# Designing a minibinder against an ester cyclase

The target was the ester cyclase from Nitrolancea hollandica Lb.

Target sequence: MSVEANMAIIQRRYQDLNRHDLDAAMTLLAPNFVFYAPGATEVTDASGWRRFFTMYYRAFPDLRFIEDQAFASGNNVALRWTAHGTQLNEFLSVPPTGKQITTLGIALFHIEGDKIAAEWLEFDQLGLVQQLGVILVRGRLASS

Starting binder sequence: MSSFSKISRRKAVRILKRLSGVPLDEDNPDIYFSKEEMKFFIKIITKRFERGEITEEEYELLIQLLIDVKIFEAINGEDQ

Predicted complex (target, then binder):
């Protein structure tokens, strides 16, 4: 669709994510949706996408995204975002730390009709885990 | 930073196998770690790094492997 319409789809995507309403967010995914998750060697589908975000929302129940900058050309939208959250539950076998995290990321979306047909997601996962303070940061543990 | 390459993944698994003694298959794309294994690997990797037995680059590679395995488990419904 138009650049404006494609941008609006992505704006609604992050409104749904910020309400933690994965059911609503999934209505924006095409039936043939493919998800390129960070670190994954193969693509997954909408079910894998739901499980991916569920893992993060479980660990960071206040997870919230800020849309920093968006670019659109044809039926592709690229978004630079910032996420904030507090680790209130177990993540990567790390007990809840109560630490606040800030992470930066990029997502690329391919739009078909009025639906997201593909998403490529990348962010600094190592940096996120380092902020939890249970692994070394520059040669020392951040907490005892 | 971008996704972990297949070459980097194999290298990370090989190093982890050597450090931990756990019989990991570096050619298996579907590696799963229990909660207990994750805790053990984080502890071993951190301890070896503190002792100077692995470089900062190797440490980061190994932690990235653990993250990628966890993401893979979640995507495939194997996450506890």
């Amino acid at each position: 669709m138009s650049v404006e319409a494609n941008m609006a789809i992505i704006q609604r995507r992050y409104q749904d994510l910020n309400r933690h309403d994965l059911d609503a967010a999934m209505t924006l995914l095409a039936p043939n949706f493919v998800f390129y998750a960070p670190g994954a060697t193969e693509v997954t589908d909408a079910s894998g996408w739901r499980r991916f975000f569920t893992m993060y929302y479980r660990a960071f129940p206040d997870l919230r995204f800020i849309e920093d900058q968006a670019f659109a050309s044809g039926n592709n939208v690229a978004l630079r975002w910032t996420a904030h959250g507090t680790q209130l539950n177990e993540f990567l076998s790390v007990p809840p730390t109560g630490k606040q995290i800030t992470t930066l990321g990029i997502a690329l979306f391919h739009i078909e009709g009025d639906k997201i047909a593909a998403e490529w997601l990348e962010f600094d996962q190592l940096g996120l885990v380092q902020q939890l303070g249970v692994i070394l940061v520059r040669g020392r543990l951040a907490s005892s | 930073m971008s996704s972990f390459s297949k070459i980097s993944r194999r290298k990370a698994v090989r190093i982890l196998k050597r450090l931990s003694g756990v019989p990991l298959d570096e050619d298996n794309p579907d590696i799963y770690f229990s909660k207990e294994e994750m805790k053990f690997f984080i502890k071993i990797i951190t301890k070896r790094f503190e002792r100077g037995e692995i470089t900062e680059e190797e440490y980061e590679l190994l932690i990235q492997l653990l993250i990628d395995v966890k993401i893979f488990e979640a995507i495939n419904g194997e996450d506890q």

Nothing was measured experimentally; all structures and binding effects were computational predictions.

## Round 1: Lys35→Leu/Ile67→Thr

In the starting binder, Lys35 on helix 2 formed a salt bridge with target Glu90, and Ile67 on helix 3 lay against target Leu92, Gln125 and Val129. The mutations brought a large predicted loss. No reliable binding mode emerged. Removing the charge pair or putting polar threonine on a largely hydrophobic patch could have been responsible.

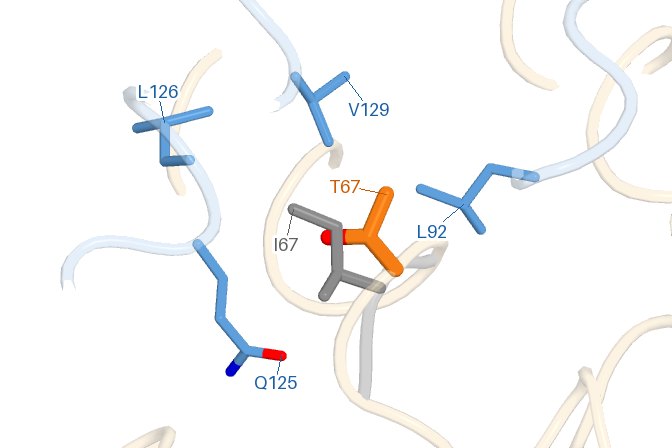
Ile67→Thr overlaid on the earlier pose near target Leu92, Gln125 and Val129, with the old side chain gray, the new orange and target residues blue. In every panel, a dashed line is a polar contact in that particular model; only those that persist from model to model count as bonds in the text.

## Round 2: Ser3→Asp/Phe49→Asp/Ile63→Leu/Asp79→Met

Binder Phe49 contacted target Leu136, and Ile63 met target Leu126 and Ile135. The binder's loop residues Ser3 and Asp79 only grazed target Glu122 and Arg58, respectively. This variant scored below the working design, and its placement was uncertain. A carboxylate beside leucine was a plausible cost, though no mutation was isolated.

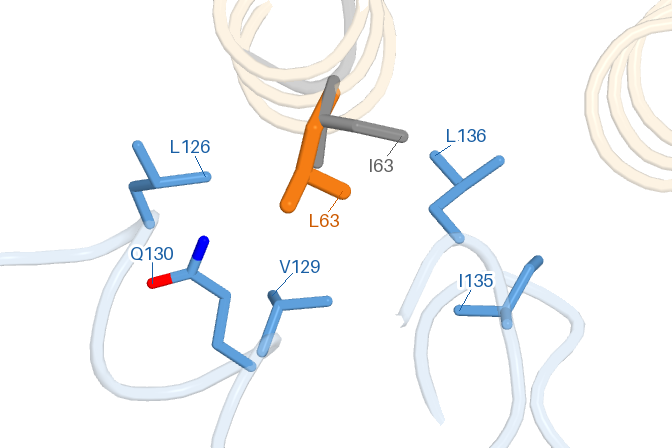
Ile63→Leu near target Leu126 and Ile135.

## Round 3: Tyr59→Ser/Ile75→Leu

On binder helix 3, Tyr59 rested on target Ile135 and Leu136, hydrogen-bonding to the latter's backbone. Binder Ile75 touched target Thr44 and bonded through its backbone to target Arg51. Predicted binding was about unchanged, and the pair was not kept. Serine retained only the packing with target Leu136, while leucine kept the backbone bond and reached target Phe35, Ala37, Gly48 and Phe52.

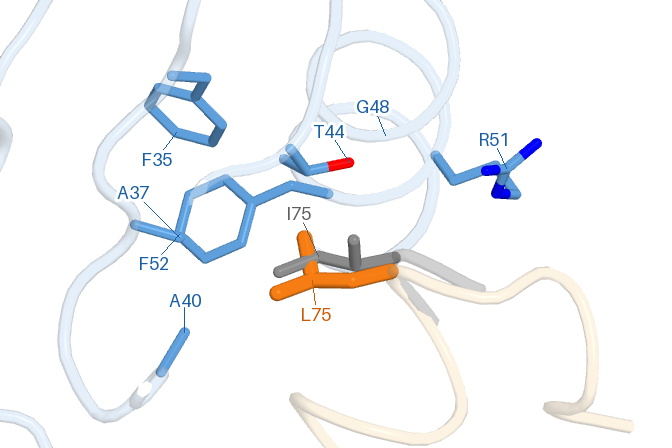
Ile75→Leu among target Phe35, Ala37, Gly48 and Phe52.

## Round 4: Thr46→Trp/Gln64→His

Thr46 on binder helix 2 sat against target Leu136, while Gln64 on helix 3 skimmed target Gln125 and Leu126. The mutations were predicted to weaken binding. Tryptophan may have been too bulky here, but there was no dependable structure to check.

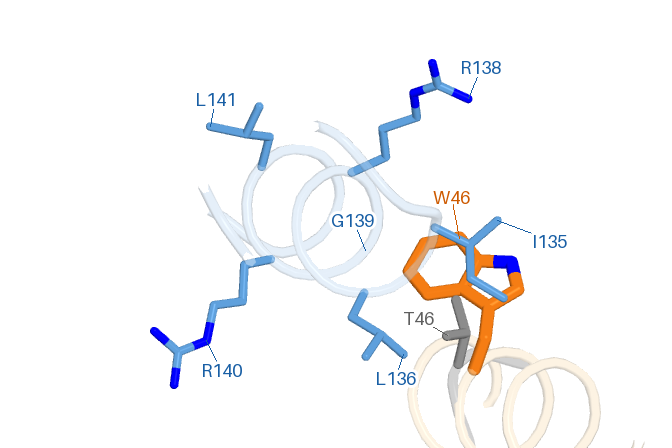
Thr46→Trp beside target Ile135 and Leu136.

## Round 5: Glu60→Ala/Gln64→Met

Binder Glu60 leaned on target Leu126, which binder Gln64, a helical turn away, only brushed. The result was a predicted loss. Alanine nearly let go of that leucine, methionine settled against it, and binder Met38 reached target Ser93. The added contacts apparently did not offset shortening residue 60, although the new methionine may have carried its own cost.

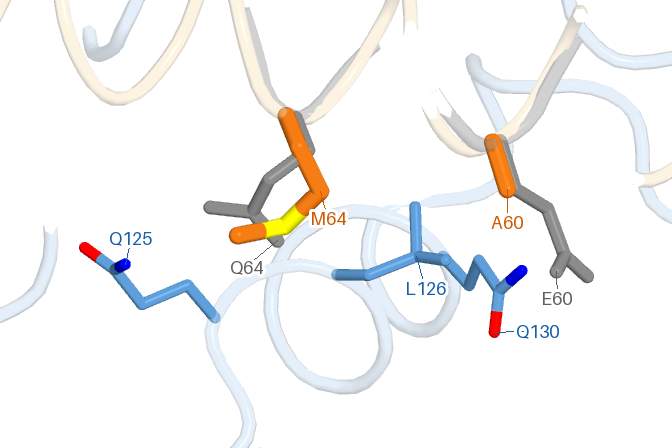
Glu60→Ala/Gln64→Met near target Gln125, Leu126 and Gln130.

## Round 6: Ser3→Arg/Phe49→Val/Ala74→Asp/Ile75→Thr

Binder Ala74 and Ile75 touched target Met55 and Thr44, respectively, and both made backbone hydrogen bonds to target Arg51. Binder Phe49 met target Leu136, and Ser3 grazed target Glu122. The variant scored far below the working design and could not be placed reliably. Making the end of helix 3 polar and shrinking residue 49 may both have eroded hydrophobic packing.

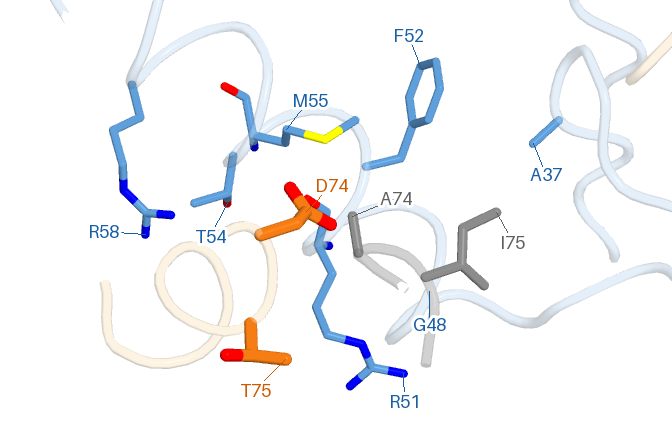
Ala74→Asp/Ile75→Thr overlaid on the earlier pose near target Arg51, Phe52 and Met55.

## Round 7: Tyr59→Glu/Gln64→Leu/Asp68→Val/Ile71→Met

Along binder helix 3, Tyr59 contacted target Ile135 and Leu136, Gln64 was peripheral, Asp68 met target Gly39, and Ile71 lay against target Phe52 and Gln125. A large predicted loss followed, with no trustworthy pose. A charge beside hydrophobic residues and a flexible replacement for isoleucine were both possible causes.

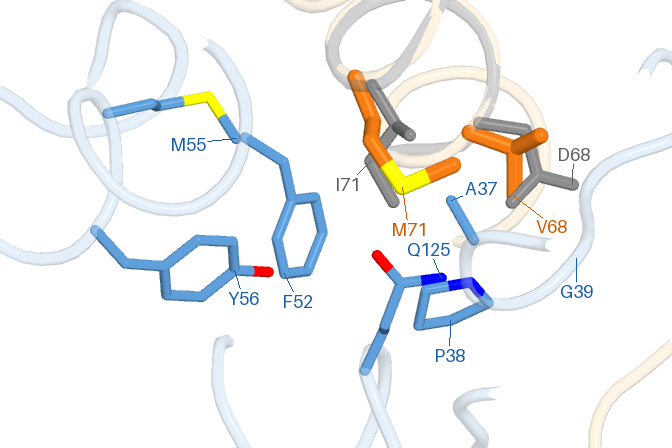
Asp68→Val/Ile71→Met near target Gly39, Phe52 and Gln125.

## Round 8: Ser2→Val/Phe49→Leu/Lys70→Arg/Ile75→Lys

Binder Phe49, Lys70 and Ile75 contacted target Leu136, Leu92 and Thr44, respectively, while Ser2 skimmed target Glu122. Together the mutations were predicted to weaken binding sharply, leaving the starting sequence as the working design. The complex was uncertain, but lysine at 75 may have been poorly suited to its largely nonpolar surroundings, and the lost ring at 49 may also have mattered.

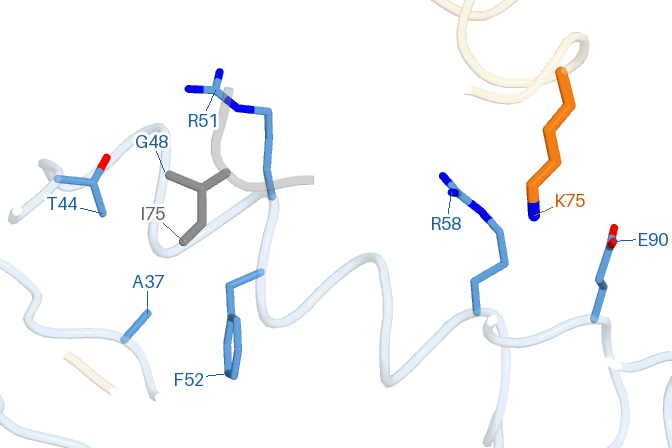
Ile75→Lys overlaid on the earlier pose near target Thr44, Arg51 and Phe52.

## Round 9: Thr46→Asn/Asp68→Gln/Phe72→Asn/Ile75→Leu

Binder Thr46, Asp68 and Ile75 touched target Leu136, Gly39 and Thr44, respectively; Phe72 on helix 3 had no consistent partner. The variant scored above the working design and replaced it.

Binder Asn46 hydrogen-bonded to the backbone of target Val134, and Asn72 to the backbones of target Gly39 and Thr41 and the threonine's side chain. Binder Gln68 met target Thr41, while Leu75 nestled among target Ala37, Ala40, Gly48 and Phe52. Amides can satisfy exposed backbone groups in loops, which probably helped, though the gain belonged to the whole set.

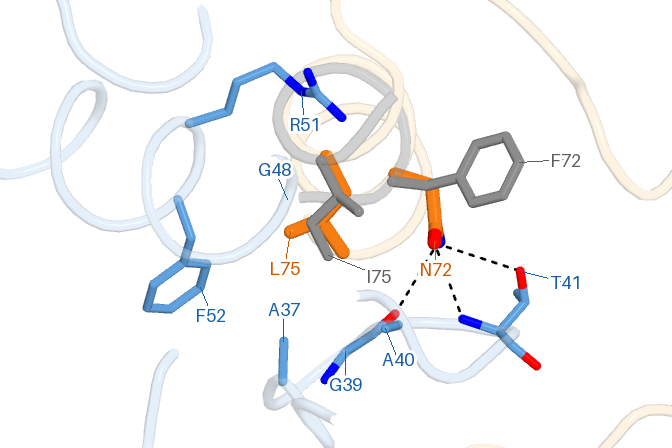
Phe72→Asn/Ile75→Leu near target Gly39, Ala40, Thr41 and Phe52.

## Round 10: Lys35→Leu/Tyr59→Ile/Gly77→His/Gln80→His

Binder Lys35 paired with target Glu90, and Tyr59 engaged target Ile135 and Leu136. In the binder's tail, Gly77 grazed target Arg51 and Gln80 had no steady partner. The outcome was a predicted loss. Leucine touched target Ser93, isoleucine made only glancing contacts, and the histidines added none. As in round 1, the missing salt bridge was a plausible contributor.

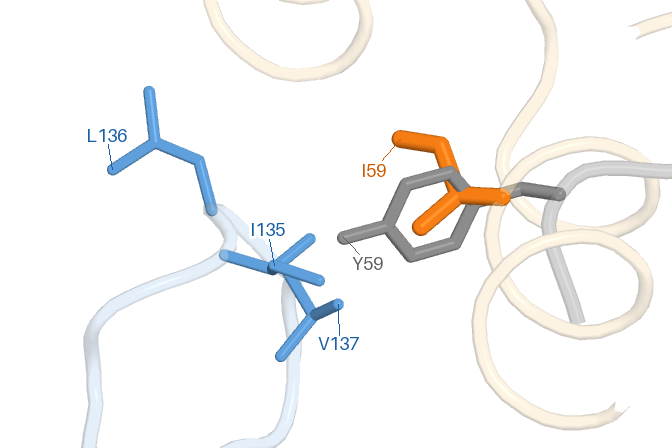
Tyr59→Ile beside target Ile135, Leu136 and Val137.

## Round 11: Ala74→Asp

Near the end of binder helix 3, Ala74 rested on target Met55. This single mutation was predicted to weaken binding greatly. Aspartate kept that contact and made a backbone hydrogen bond to target Arg51, but binder Glu56 lost its salt bridge to target Arg138, and Leu75 lost target Ala40. Stripping water from a carboxylate beside methionine was probably costly, even with arginine nearby.

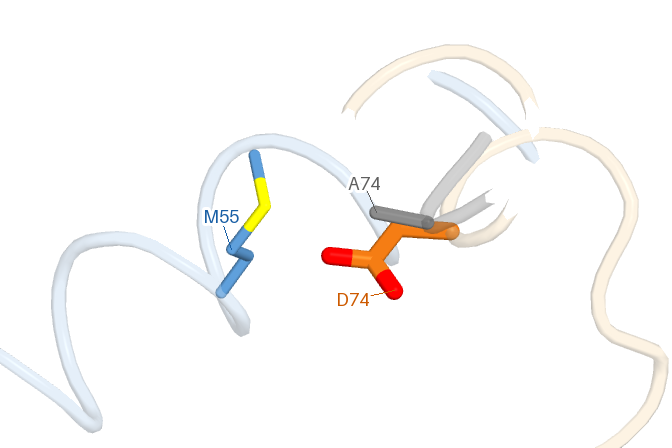
Ala74→Asp beside target Met55.

## Round 12: Tyr59→Ser

Binder Tyr59 still lay against target Ile135 and Leu136 and bonded to the latter's backbone. Serine gave a predicted gain and was carried forward. It scarcely reached the target, but binder Asn46 gained a hydrogen bond to the backbone of target Leu136, and Phe49 reached target Val137, although Ile71 lost target Phe52. Removing the ring may have let the target loop settle against helix 2. The same mutation had belonged to a neutral pair in round 3, suggesting that context mattered.

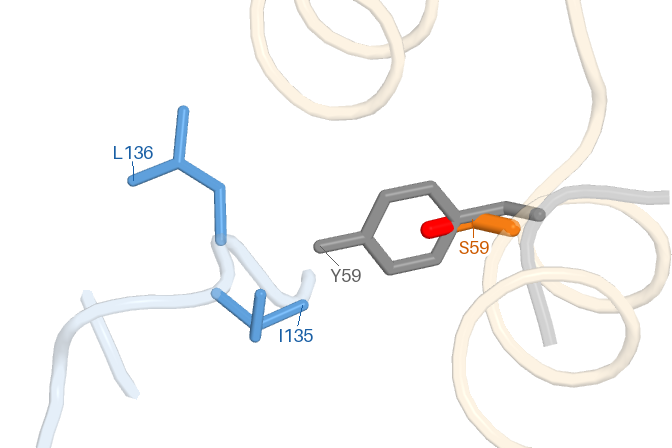
Tyr59→Ser near target Ile135 and Leu136.

## Round 13: Asn72→Gln

Binder Asn72 touched target Thr41 and hydrogen-bonded to its backbone. The longer amide scored about level with the working design and was not adopted. Glutamine bonded to both the backbone and side chain of that threonine; binder Ile71 regained target Phe52, while Gln68 lost target Thr41. Either amide seemed able to serve this loop.

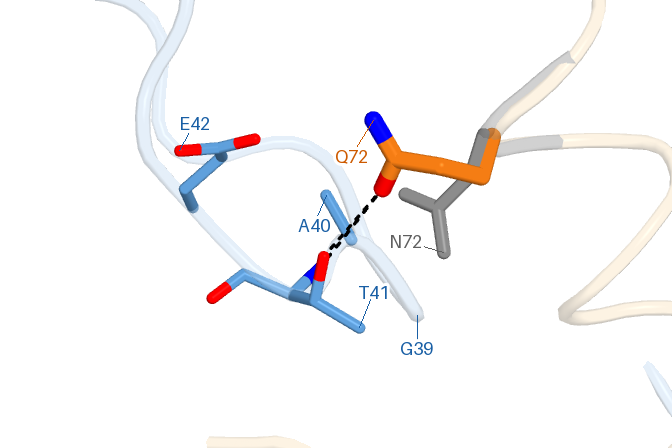
Asn72→Gln beside target Gly39, Ala40 and Thr41.

## Round 14: Phe49→Ile/Asn72→Leu

Binder Phe49 spanned target Leu136 and Val137, and Asn72 bonded to target Thr41. The pair scored below the working design. Isoleucine contacted target Leu136 and Leu141, while leucine touched target Ala40 without a hydrogen bond. New hydrophobic contacts appeared elsewhere, but apparently could not make up for losing the ring, the amide or both.

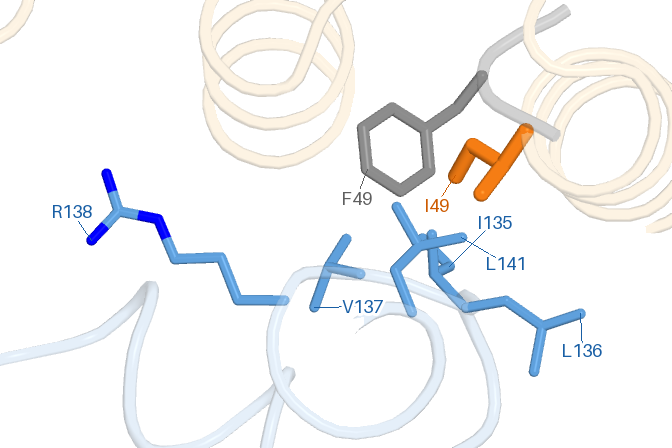
Phe49→Ile near target Leu136, Val137 and Leu141.

## Round 15: Met38→Ile/Ala74→Val

Met38 on binder helix 2 touched target Ser93; binder Ala74 met target Met55 and bonded through its backbone to target Arg51. The mutations were predicted to strengthen binding, and both entered the working design. Those contacts survived, and valine also pressed against target Arg51. Binder Lys35 gained target Ser93, while Glu50 lost target Leu136. A slightly larger nonpolar group may have filled the space at 74 better, but neither mutation was tried alone.

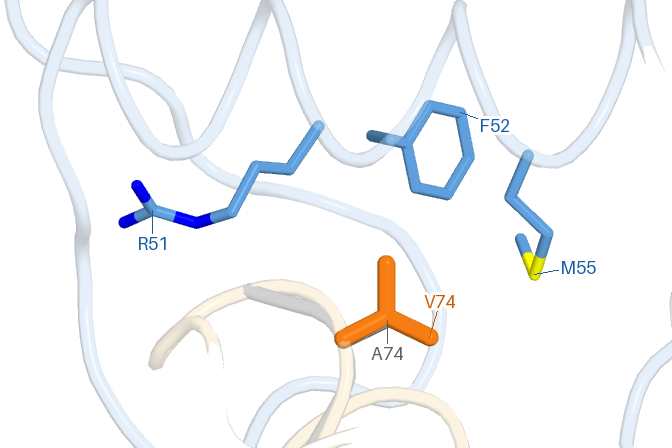
Ala74→Val near target Arg51, Phe52 and Met55.

## Round 16: Glu56→Gln

Glu56 on binder helix 3 formed a salt bridge with target Arg138. Removing its charge left predicted binding essentially unchanged, so glutamate stayed. Glutamine hydrogen-bonded to that arginine's backbone, perhaps compensating for the bridge, while binder Ile67 lost target Leu92.

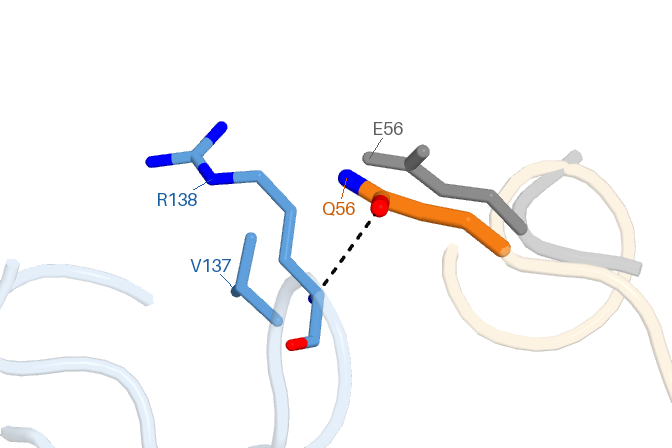
Glu56→Gln beside target Val137 and Arg138.

## Round 17: Val13→Leu/Glu60→Asp

Val13 on binder helix 1 had no lasting target contact, whereas Glu60 leaned on target Leu126. There was no clear predicted gain or loss, and the working design stood. Leucine stayed off the interface, aspartate kept the contact, and binder Met1 reached target Tyr36. Unlike alanine in round 5, aspartate seemed long enough for this position.

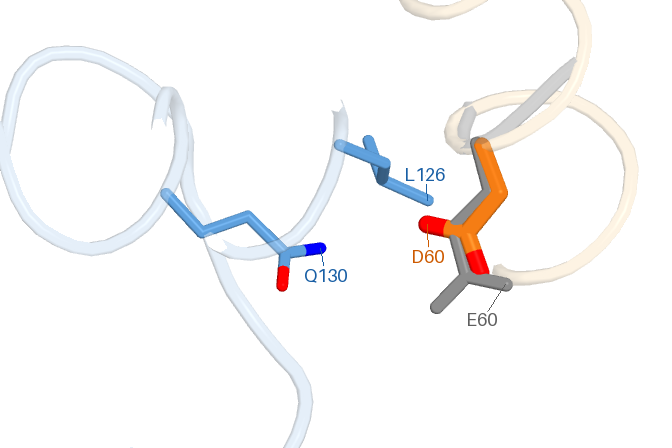
Glu60→Asp near target Leu126 and Gln130.

## Round 18: Phe49→Leu

The ring of binder Phe49 lay across target Leu136 and Val137. Leucine scored far below it. The new side chain only brushed target Gly139, and the binder shifted: its Leu62 and Ile63 moved onto target Leu136, while its Lys35 lost target Glu90 and Ser93. The broad ring probably held the binder's orientation in a way that hydrophobicity alone could not.

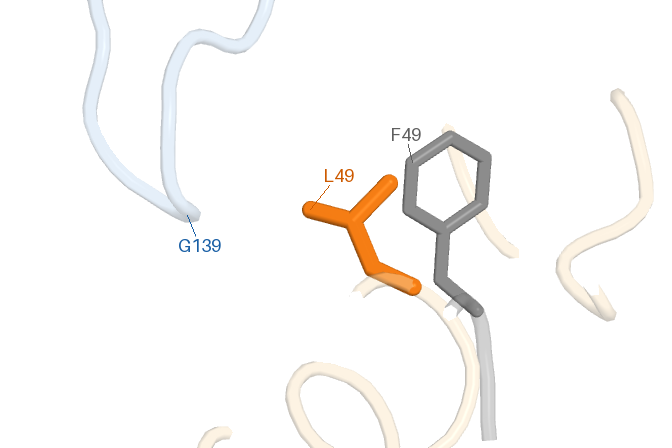
Phe49→Leu near target Gly139, with the old binder overlaid on the new pose.

## Round 19: Glu56→Phe/Val74→Gln

Binder Glu56 paired with target Arg138, and Val74 sat against target Arg51 and Met55. The mutations produced a large predicted loss. Phenylalanine traded the salt bridge for contact with target Val137; glutamine kept valine's neighbors but lost the backbone hydrogen bond to target Arg51. Since the bridge had been replaceable in round 16, polarity at 74 or bulk at 56 seemed likelier causes.

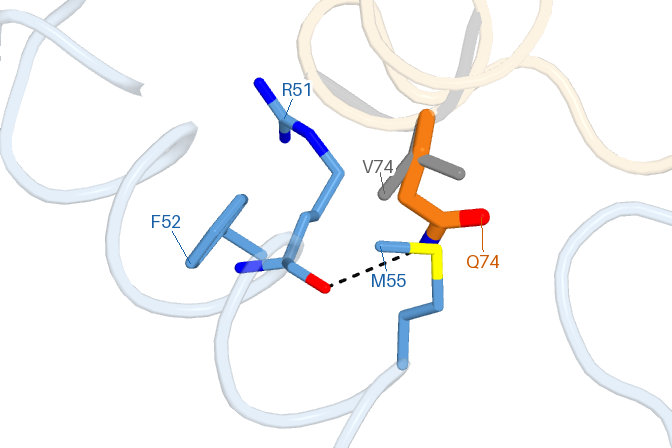
Val74→Gln near target Arg51, Phe52 and Met55.

## What this target wants from a binder

The best design came from round 15 and scored far above the start, carrying Met38→Ile/Thr46→Asn/Tyr59→Ser/Asp68→Gln/Phe72→Asn/Ala74→Val/Ile75→Leu.

Final binder sequence: MSSFSKISRRKAVRILKRLSGVPLDEDNPDIYFSKEEIKFFIKIINKRFERGEITEEESELLIQLLIQVKINEVLNGEDQ

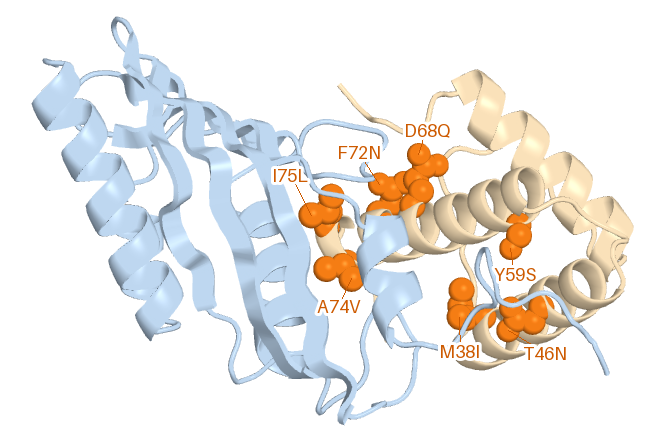
The final complex, with the target pale blue, the binder pale orange and the mutated side chains as orange spheres.

The predictions favored a hydrophobic face on binder helix 3: Ile63 against target Leu126 and Ile135, Ile67 against target Leu92 and Val129, Ile71 and Leu75 against target Phe52, and small, nonpolar Val74 against target Arg51 and Met55. On helix 2, they favored aromatic Phe49 over target Leu136 and Val137.

Around this core, the predictions preferred amides at binder positions 46 and 72 to hydrogen-bond with target loop backbones, lysine at 35 opposite target Glu90, and, in that setting, a small serine at 59. Glutamine was tolerated at 56 and 72, as was aspartate at 60.

The clearest changes to avoid were aspartate at 74 and leucine at 49, each a large predicted loss on its own. Every other variant that replaced Phe49, removed Lys35 or put a polar side chain at 67, 74 or 75 also scored lower, although those mutations were only tried in combinations.